The target is a phage head-tail joining protein from Lactobacillaceae, possibly one domain of it: MANDFEKLLQDFSKSLNKLVPNMEQKKKITQAGAKVLEENLRKNTPVSKLNHKKEKHLKEYVMSQDTNVDGQEDGSSTVGFGKKAYIARFLNDGTVKMPATHFVDNTVNESKTEVLLANKAEYDKIMRGGK

The starting binder is an antibody Fv: VH: EVQLQQSGPELVKPGASVKMSCKASGYNFEYKRMHWVKQKPGQGLEWIGYIIPKIDSTKYNEKFKGKATLTSDKSSSTAYMELSSLTSEDSAVYYCARGEVLDYWGQGTLVTVSA VL: DIVMTQSPATLSVTPGDRVSLSCRASQSISNYLHWYRQKSHESPRLLIKYASSLESGIPSRFSGSGSGSDFTLSINSVEPEDVGVYYCQNNYQTPLTFGSGTKLEIK

Residues are numbered sequentially along each chain, without an antibody scheme, and binder residues are marked VH or VL. All structures and outcomes here are computed predictions that have not been tested experimentally.

The site has two parts. At the target's N terminus, Met1 lies between VH and VL, with the acidic Asp4 nearby. The other part is a mostly helical stretch of the target that presents polar Asn106 and Thr113, acidic Glu110 and Glu114, and hydrophobic Leu117 and Ala118. Each trial makes a substitution in the working design, meaning the best design so far.

Trial 1 is VL Y50K, replacing a CDR-L2 tyrosine that rests against target Asn106 and Glu110. The prediction is that it leaves the binder holding the target far less tightly. No reliable binding arrangement emerges, so there are no new contacts to inspect. A lysine near a glutamate looks attractive, but the charge apparently cannot replace the broad surface of the ring. The tyrosine stays.

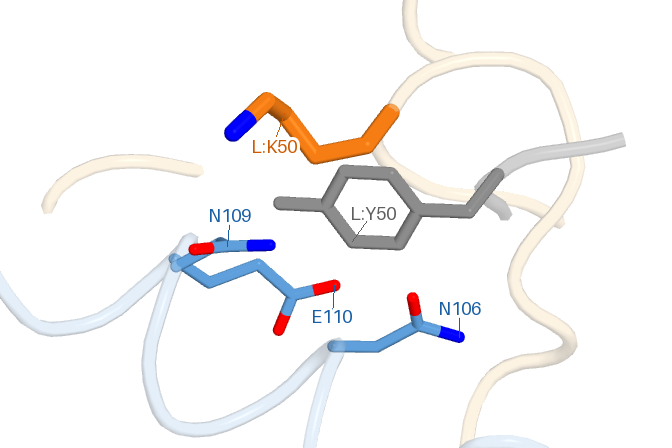
VL Y50K beside target Asn106, Asn109 and Glu110, with the old side chain in gray, the new one in orange and the target residues in blue. Here and below, any dashes link polar atoms that lie close in one sampled model; the text counts only contacts that most of the models share.

Trial 2 is VH V101N, at a CDR-H3 valine with no consistent target contact. The modelled interface is plausibly as stable as before. The asparagine hydrogen bonds to target Glu110, while target Lys43 gains salt bridges to VH Asp103 and VL Glu55 but also comes near the like charge of VL Lys49. That repulsion, along with the cost of stripping water from polar groups, may cancel the gains. The valine is retained.

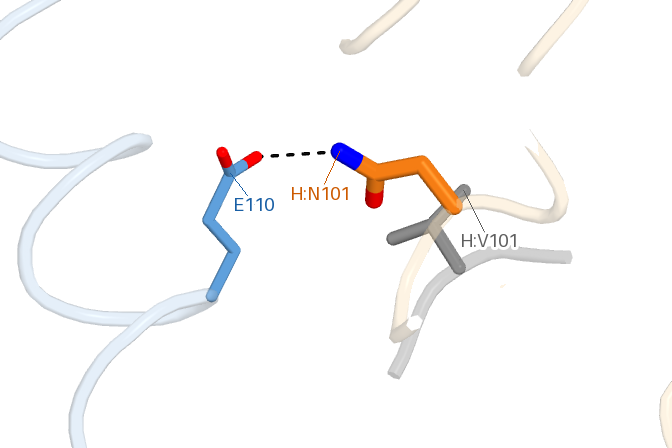
VH V101N shown with target Glu110.

Trial 3 is VH S57K, at a CDR-H2 serine that also lacks a regular partner on the target. With it introduced, the predicted affinity rises. The lysine lies against target Leu8, and elsewhere VH Lys54 meets target Leu117 and VL Tyr92 meets target Ala2. Lysine has a long hydrocarbon stem beneath its charge, which probably reaches a hydrophobic surface that serine cannot. VH S57K joins the working design.

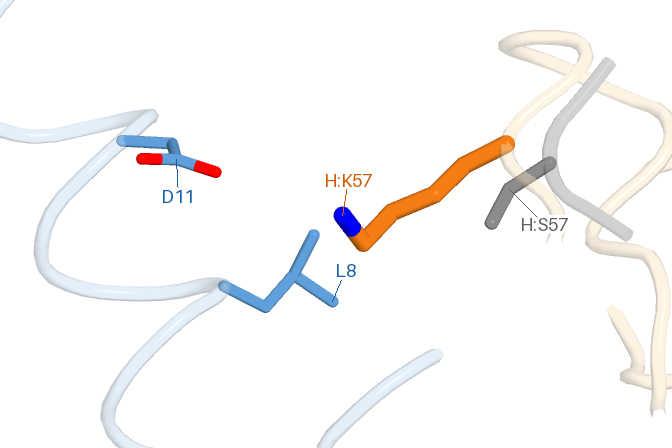
VH S57K shown with target Leu8 and Asp11.

Trial 4 is VH Y31R, in CDR-H1, where the tyrosine covers target Glu114, Leu117 and Ala118. Of the two, the working design is predicted to bind better than the variant. The arginine only grazes target Val36, Thr113, Glu114 and Leu117, and contacts around the target's N terminus shift. A flexible, charged side chain seems a poor replacement for a ring on this partly hydrophobic patch, and the substitution is dropped.

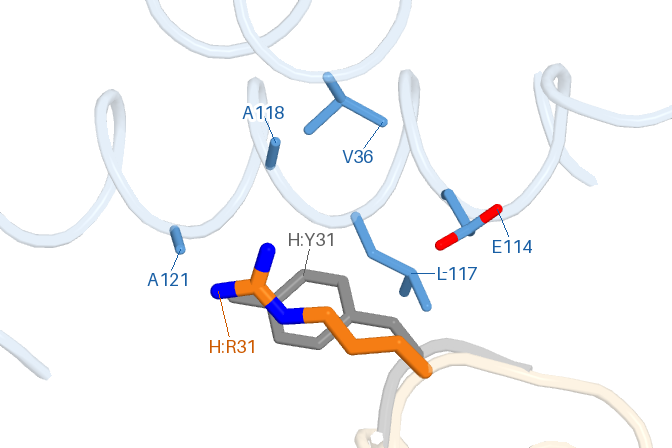
VH Y31R among target Val36, Glu114, Leu117, Ala118 and Ala121.

Trial 5, VL Y50S, returns to the CDR-L2 tyrosine, which now contacts target Asn106, Asn109 and Glu110. With serine there, the binder is expected to fall far short of the working design. Again the complex cannot be placed with confidence. Since a small polar residue and a long charged one both fare badly, the ring itself probably matters, and it stays.

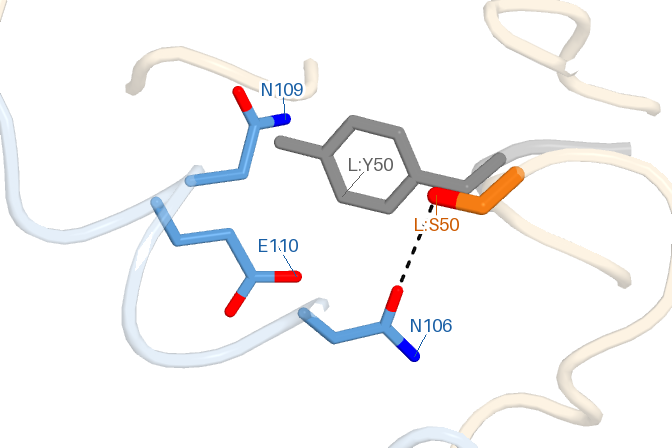
VL Y50S beside target Asn106, Asn109 and Glu110.

Trial 6 is VH R33Y. This CDR-H1 arginine touches target Met1, forms a salt bridge with Asp4 and hydrogen bonds to Thr113. As modelled, the substitution probably tightens binding. The tyrosine fits against target Met1 and Thr113 and keeps the hydrogen bond to the latter. Target Asp4 finds new partners in VH Lys59 and VL Thr94, and VH Glu100 trades its hydrogen bond to target Thr113 for one to the Met1 backbone. Although some contacts with target Ala2 and Leu117 go, the likely net effect is better packing with the acid still paired. VH R33Y is carried forward.

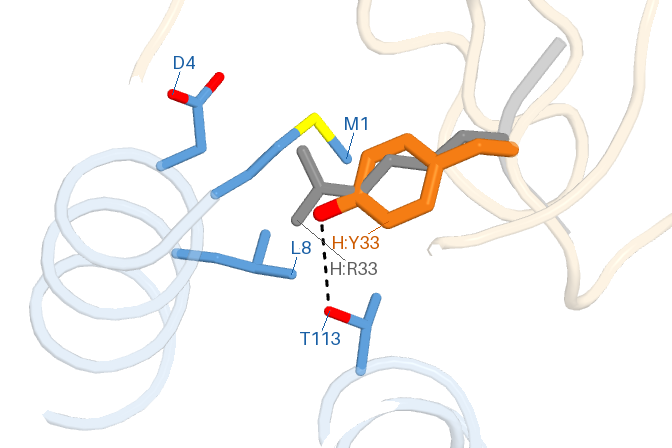
VH R33Y among target Met1, Asp4, Leu8 and Thr113.

Trial 7 is VL Y92S, at a CDR-L3 residue whose backbone hydrogen bonds to the backbone of target Ala2. The computed interface is plausibly no more or less stable. Serine makes the same bond, which needs no particular side chain, so the ring seems to contribute little. The working design is unchanged.

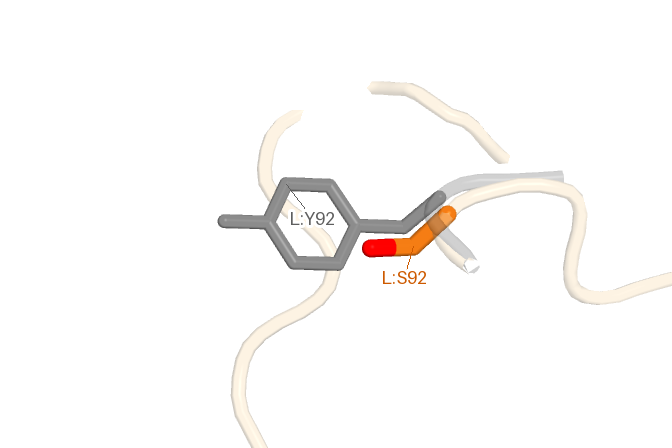
VL Y92S, with no target residue near enough to be drawn.

Trial 8 is VL L96I, at a CDR-L3 leucine that touches target Met1. With it introduced, the predicted affinity holds about steady. Isoleucine touches the same methionine, suggesting that an aliphatic side chain of this size can branch either way. The leucine remains.

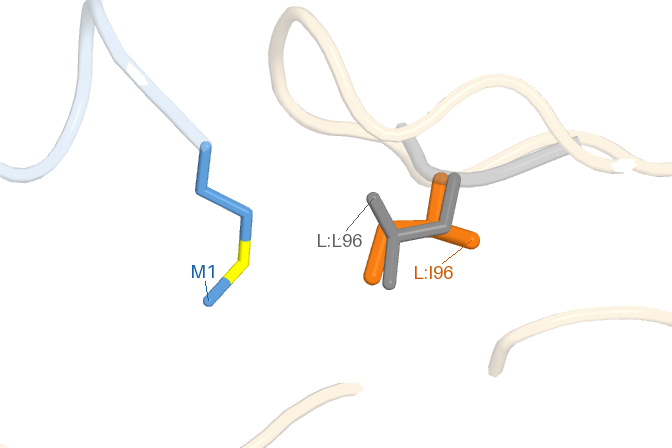
VL L96I beside target Met1.

Trial 9 is VL T94S, where the CDR-L3 threonine hydrogen bonds to target Asp4. Between the working design and the variant, neither is predicted to be clearly the better binder. Serine preserves the bond, so the hydroxyl is probably the useful part and the methyl group dispensable. The working design keeps threonine.

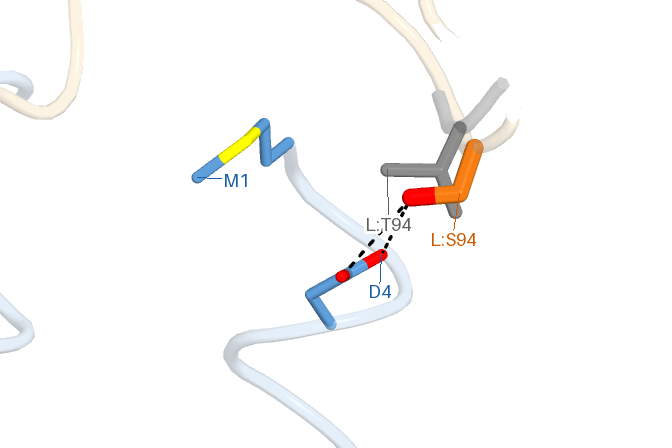
VL T94S shown with target Met1 and Asp4.

Trial 10 is VH I52P, at a CDR-H2 isoleucine in only light contact with target Leu8 and Leu117. As long as the proline is included, the binder is expected to underperform the working design by a wide margin. No trustworthy bound structure results. Such faint contacts hardly explain so large a loss, but proline restricts the backbone and removes an amide hydrogen, so it may distort the loop. The substitution is discarded.

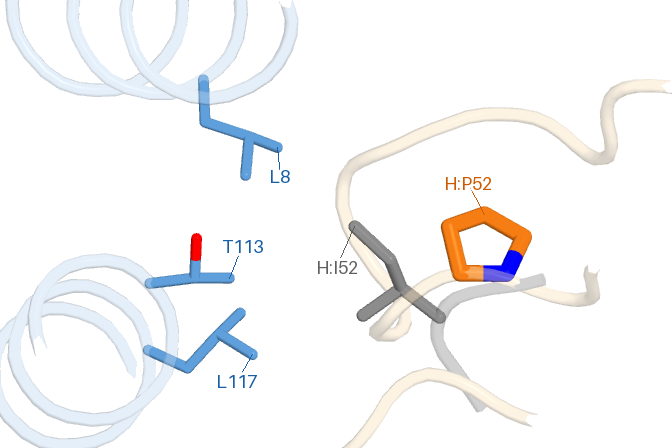
VH I52P among target Leu8, Thr113 and Leu117.

Trial 11, VH Y31K, revisits the tyrosine lying across target Glu114, Leu117 and Ala118. It probably leaves the modelled binder gripping the target less tightly. The lysine retains only the Glu114 contact, and gains elsewhere with target Asn3, Asp4 and Leu117 do not compensate. As with arginine, the inference is that covering the hydrophobic patch is worth more than placing a positive charge near the acid. VH Tyr31 stays.

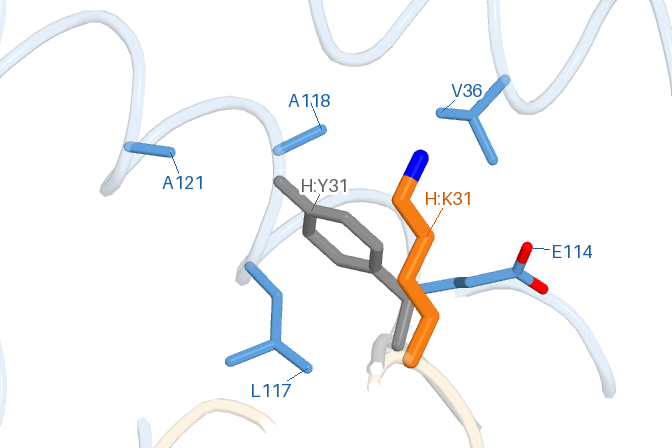
VH Y31K among target Val36, Glu114, Leu117, Ala118 and Ala121.

Trial 12 is VL L96F, again at the leucine next to target Met1. The predicted interface is plausibly less stable. Phenylalanine still touches the methionine, but the salt bridge from VH Lys59 to target Asp4 disappears, as do hydrogen bonds to the backbone of target Met1 and Ala2. New contacts with target Thr113 and Ala2 do not make up for this. Since isoleucine is tolerated, the larger ring may be nudging the target's N terminus out of position. The leucine is kept.

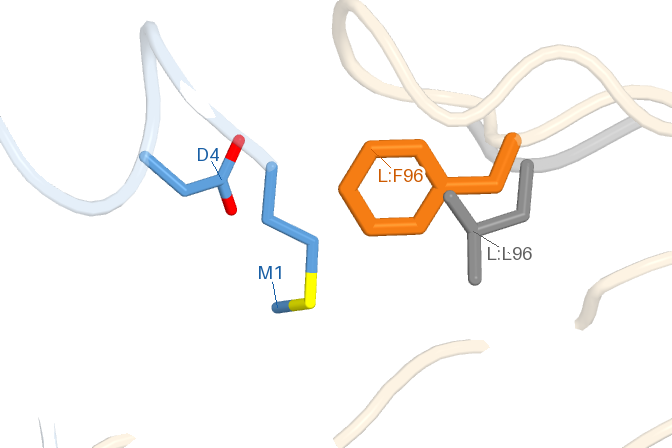
VL L96F beside target Met1 and Asp4.

Trial 13 is VH Y50L. This CDR-H2 tyrosine contacts target Met1 and Asp4 and hydrogen bonds to the aspartate. With leucine introduced, the computed affinity falls sharply. Leucine reaches only the methionine, although VL Thr94 gains a backbone hydrogen bond to target Asp4 and VL Tyr32 meets target Ala2. Hydrophobicity alone seems insufficient where tyrosine supplies both a ring and a well-placed hydroxyl. The substitution is not kept.

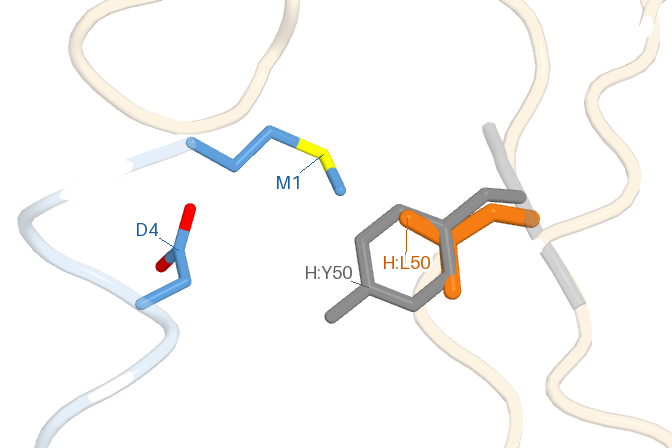
VH Y50L shown with target Met1 and Asp4.

Trial 14 is VH K54Y, at a CDR-H2 lysine that just brushes target Ala121. Of the two designs, the variant is the better predicted binder. The tyrosine settles against target Lys120 and Ala121 and hydrogen bonds to Asp124. VH Tyr31 also extends to target Ala121, VH Ile52 closes on target Leu8, and VH Asn28 bonds to target Glu114, while some hydrogen bonds to target Met1, Asp4 and Thr113 are lost. The benefit likely comes from covering more of the helix, and perhaps from removing a positive charge near target Lys120. VH K54Y enters the working design.

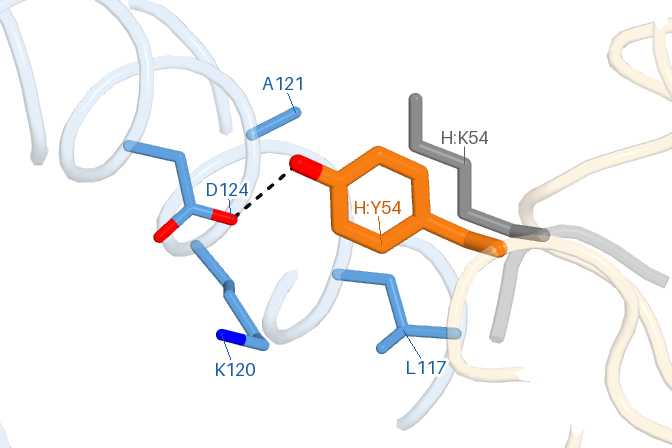
VH K54Y among target Leu117, Lys120, Ala121 and Asp124.

Trial 15 is VH E100R, at a CDR-H3 glutamate that sits against target Glu110. With arginine included, the binder is expected to trail the working design. The new residue contacts target Glu110 and Lys112 and hydrogen bonds to Thr113 and the Asn109 backbone, and further hydrogen bonds form nearby. However, its charge lies close to that of target Lys112, VH Asn28 loses target Glu114, and VL Thr94 loses target Met1. These costs may outweigh the added bonds, so a charge reversal has to be judged against every neighbor it can reach. The glutamate stays.

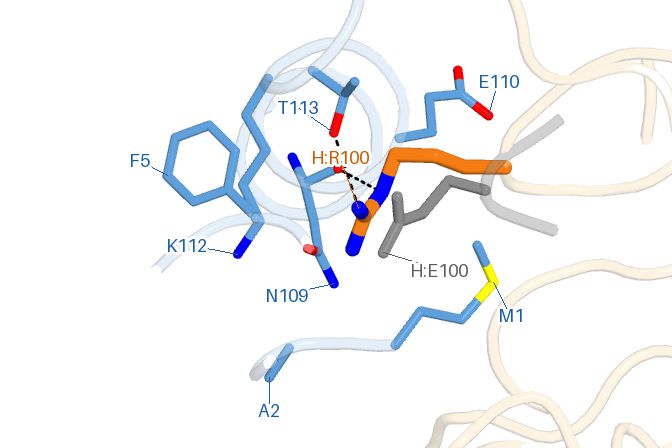
VH E100R with nearby target residues, including Met1, Asn109, Glu110, Lys112 and Thr113.

Trial 16 is VH I55Y, at a CDR-H2 isoleucine resting on target Lys120. In the prediction, it probably leaves binding far weaker. The tyrosine contacts target Leu8 and Leu117 instead. VH Tyr33 regains its bond to target Thr113, while VH Asn28 loses its bond to target Glu114. The bulkier ring may disturb how the loop sits, though the contacts alone do not account for the size of the drop. The isoleucine is retained.

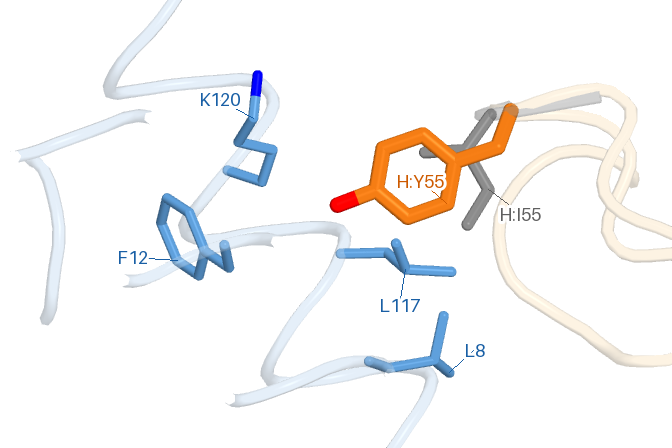
VH I55Y among target Leu8, Phe12, Leu117 and Lys120.

The best design overall carries VH R33Y, K54Y and S57K: VH: EVQLQQSGPELVKPGASVKMSCKASGYNFEYKYMHWVKQKPGQGLEWIGYIIPYIDKTKYNEKFKGKATLTSDKSSSTAYMELSSLTSEDSAVYYCARGEVLDYWGQGTLVTVSA VL: DIVMTQSPATLSVTPGDRVSLSCRASQSISNYLHWYRQKSHESPRLLIKYASSLESGIPSRFSGSGSGSDFTLSINSVEPEDVGVYYCQNNYQTPLTFGSGTKLEIK

It is predicted to bind far better than the starting design, with moderate confidence in the modelled interface.

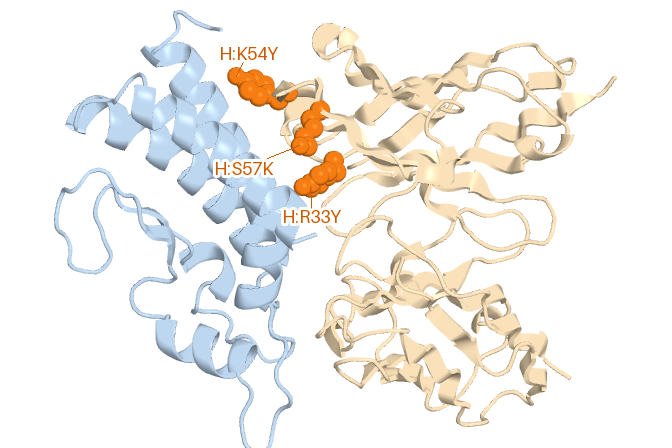
The whole final complex, with the target in pale blue, the binder in pale orange and the side chains that differ from the start as orange spheres.

Along the target's helical stretch, the predictions favor tyrosines: VL Tyr50 over Asn106, Asn109 and Glu110, VH Tyr31 over the patch around Leu117 and Ala118, and VH Tyr54 against Lys120 and Ala121 with a hydrogen bond to Asp124. Salt bridges from VL Lys49 to target Glu110 and from VH Lys32 to target Glu114 accompany them, though no trial tests those lysines.

At the target's N terminus, they favor enclosing Met1 with VH Tyr33 and a leucine or isoleucine at VL 96, and pairing Asp4 with VH Tyr50, backed by VH Lys59. A side chain long enough to reach target Leu8, such as lysine, suits VH 57, while VL 92 and VL 94 tolerate serine.

The predictions argue against replacing VH Tyr31 or either chain's Tyr50, against proline at VH 52 or arginine at VH 100, and against aromatic bulk at VH 55 or VL 96. Adding a positive residue simply because a target acid is close does not pay in these models, where a side chain that fits the local surface appears to count for more.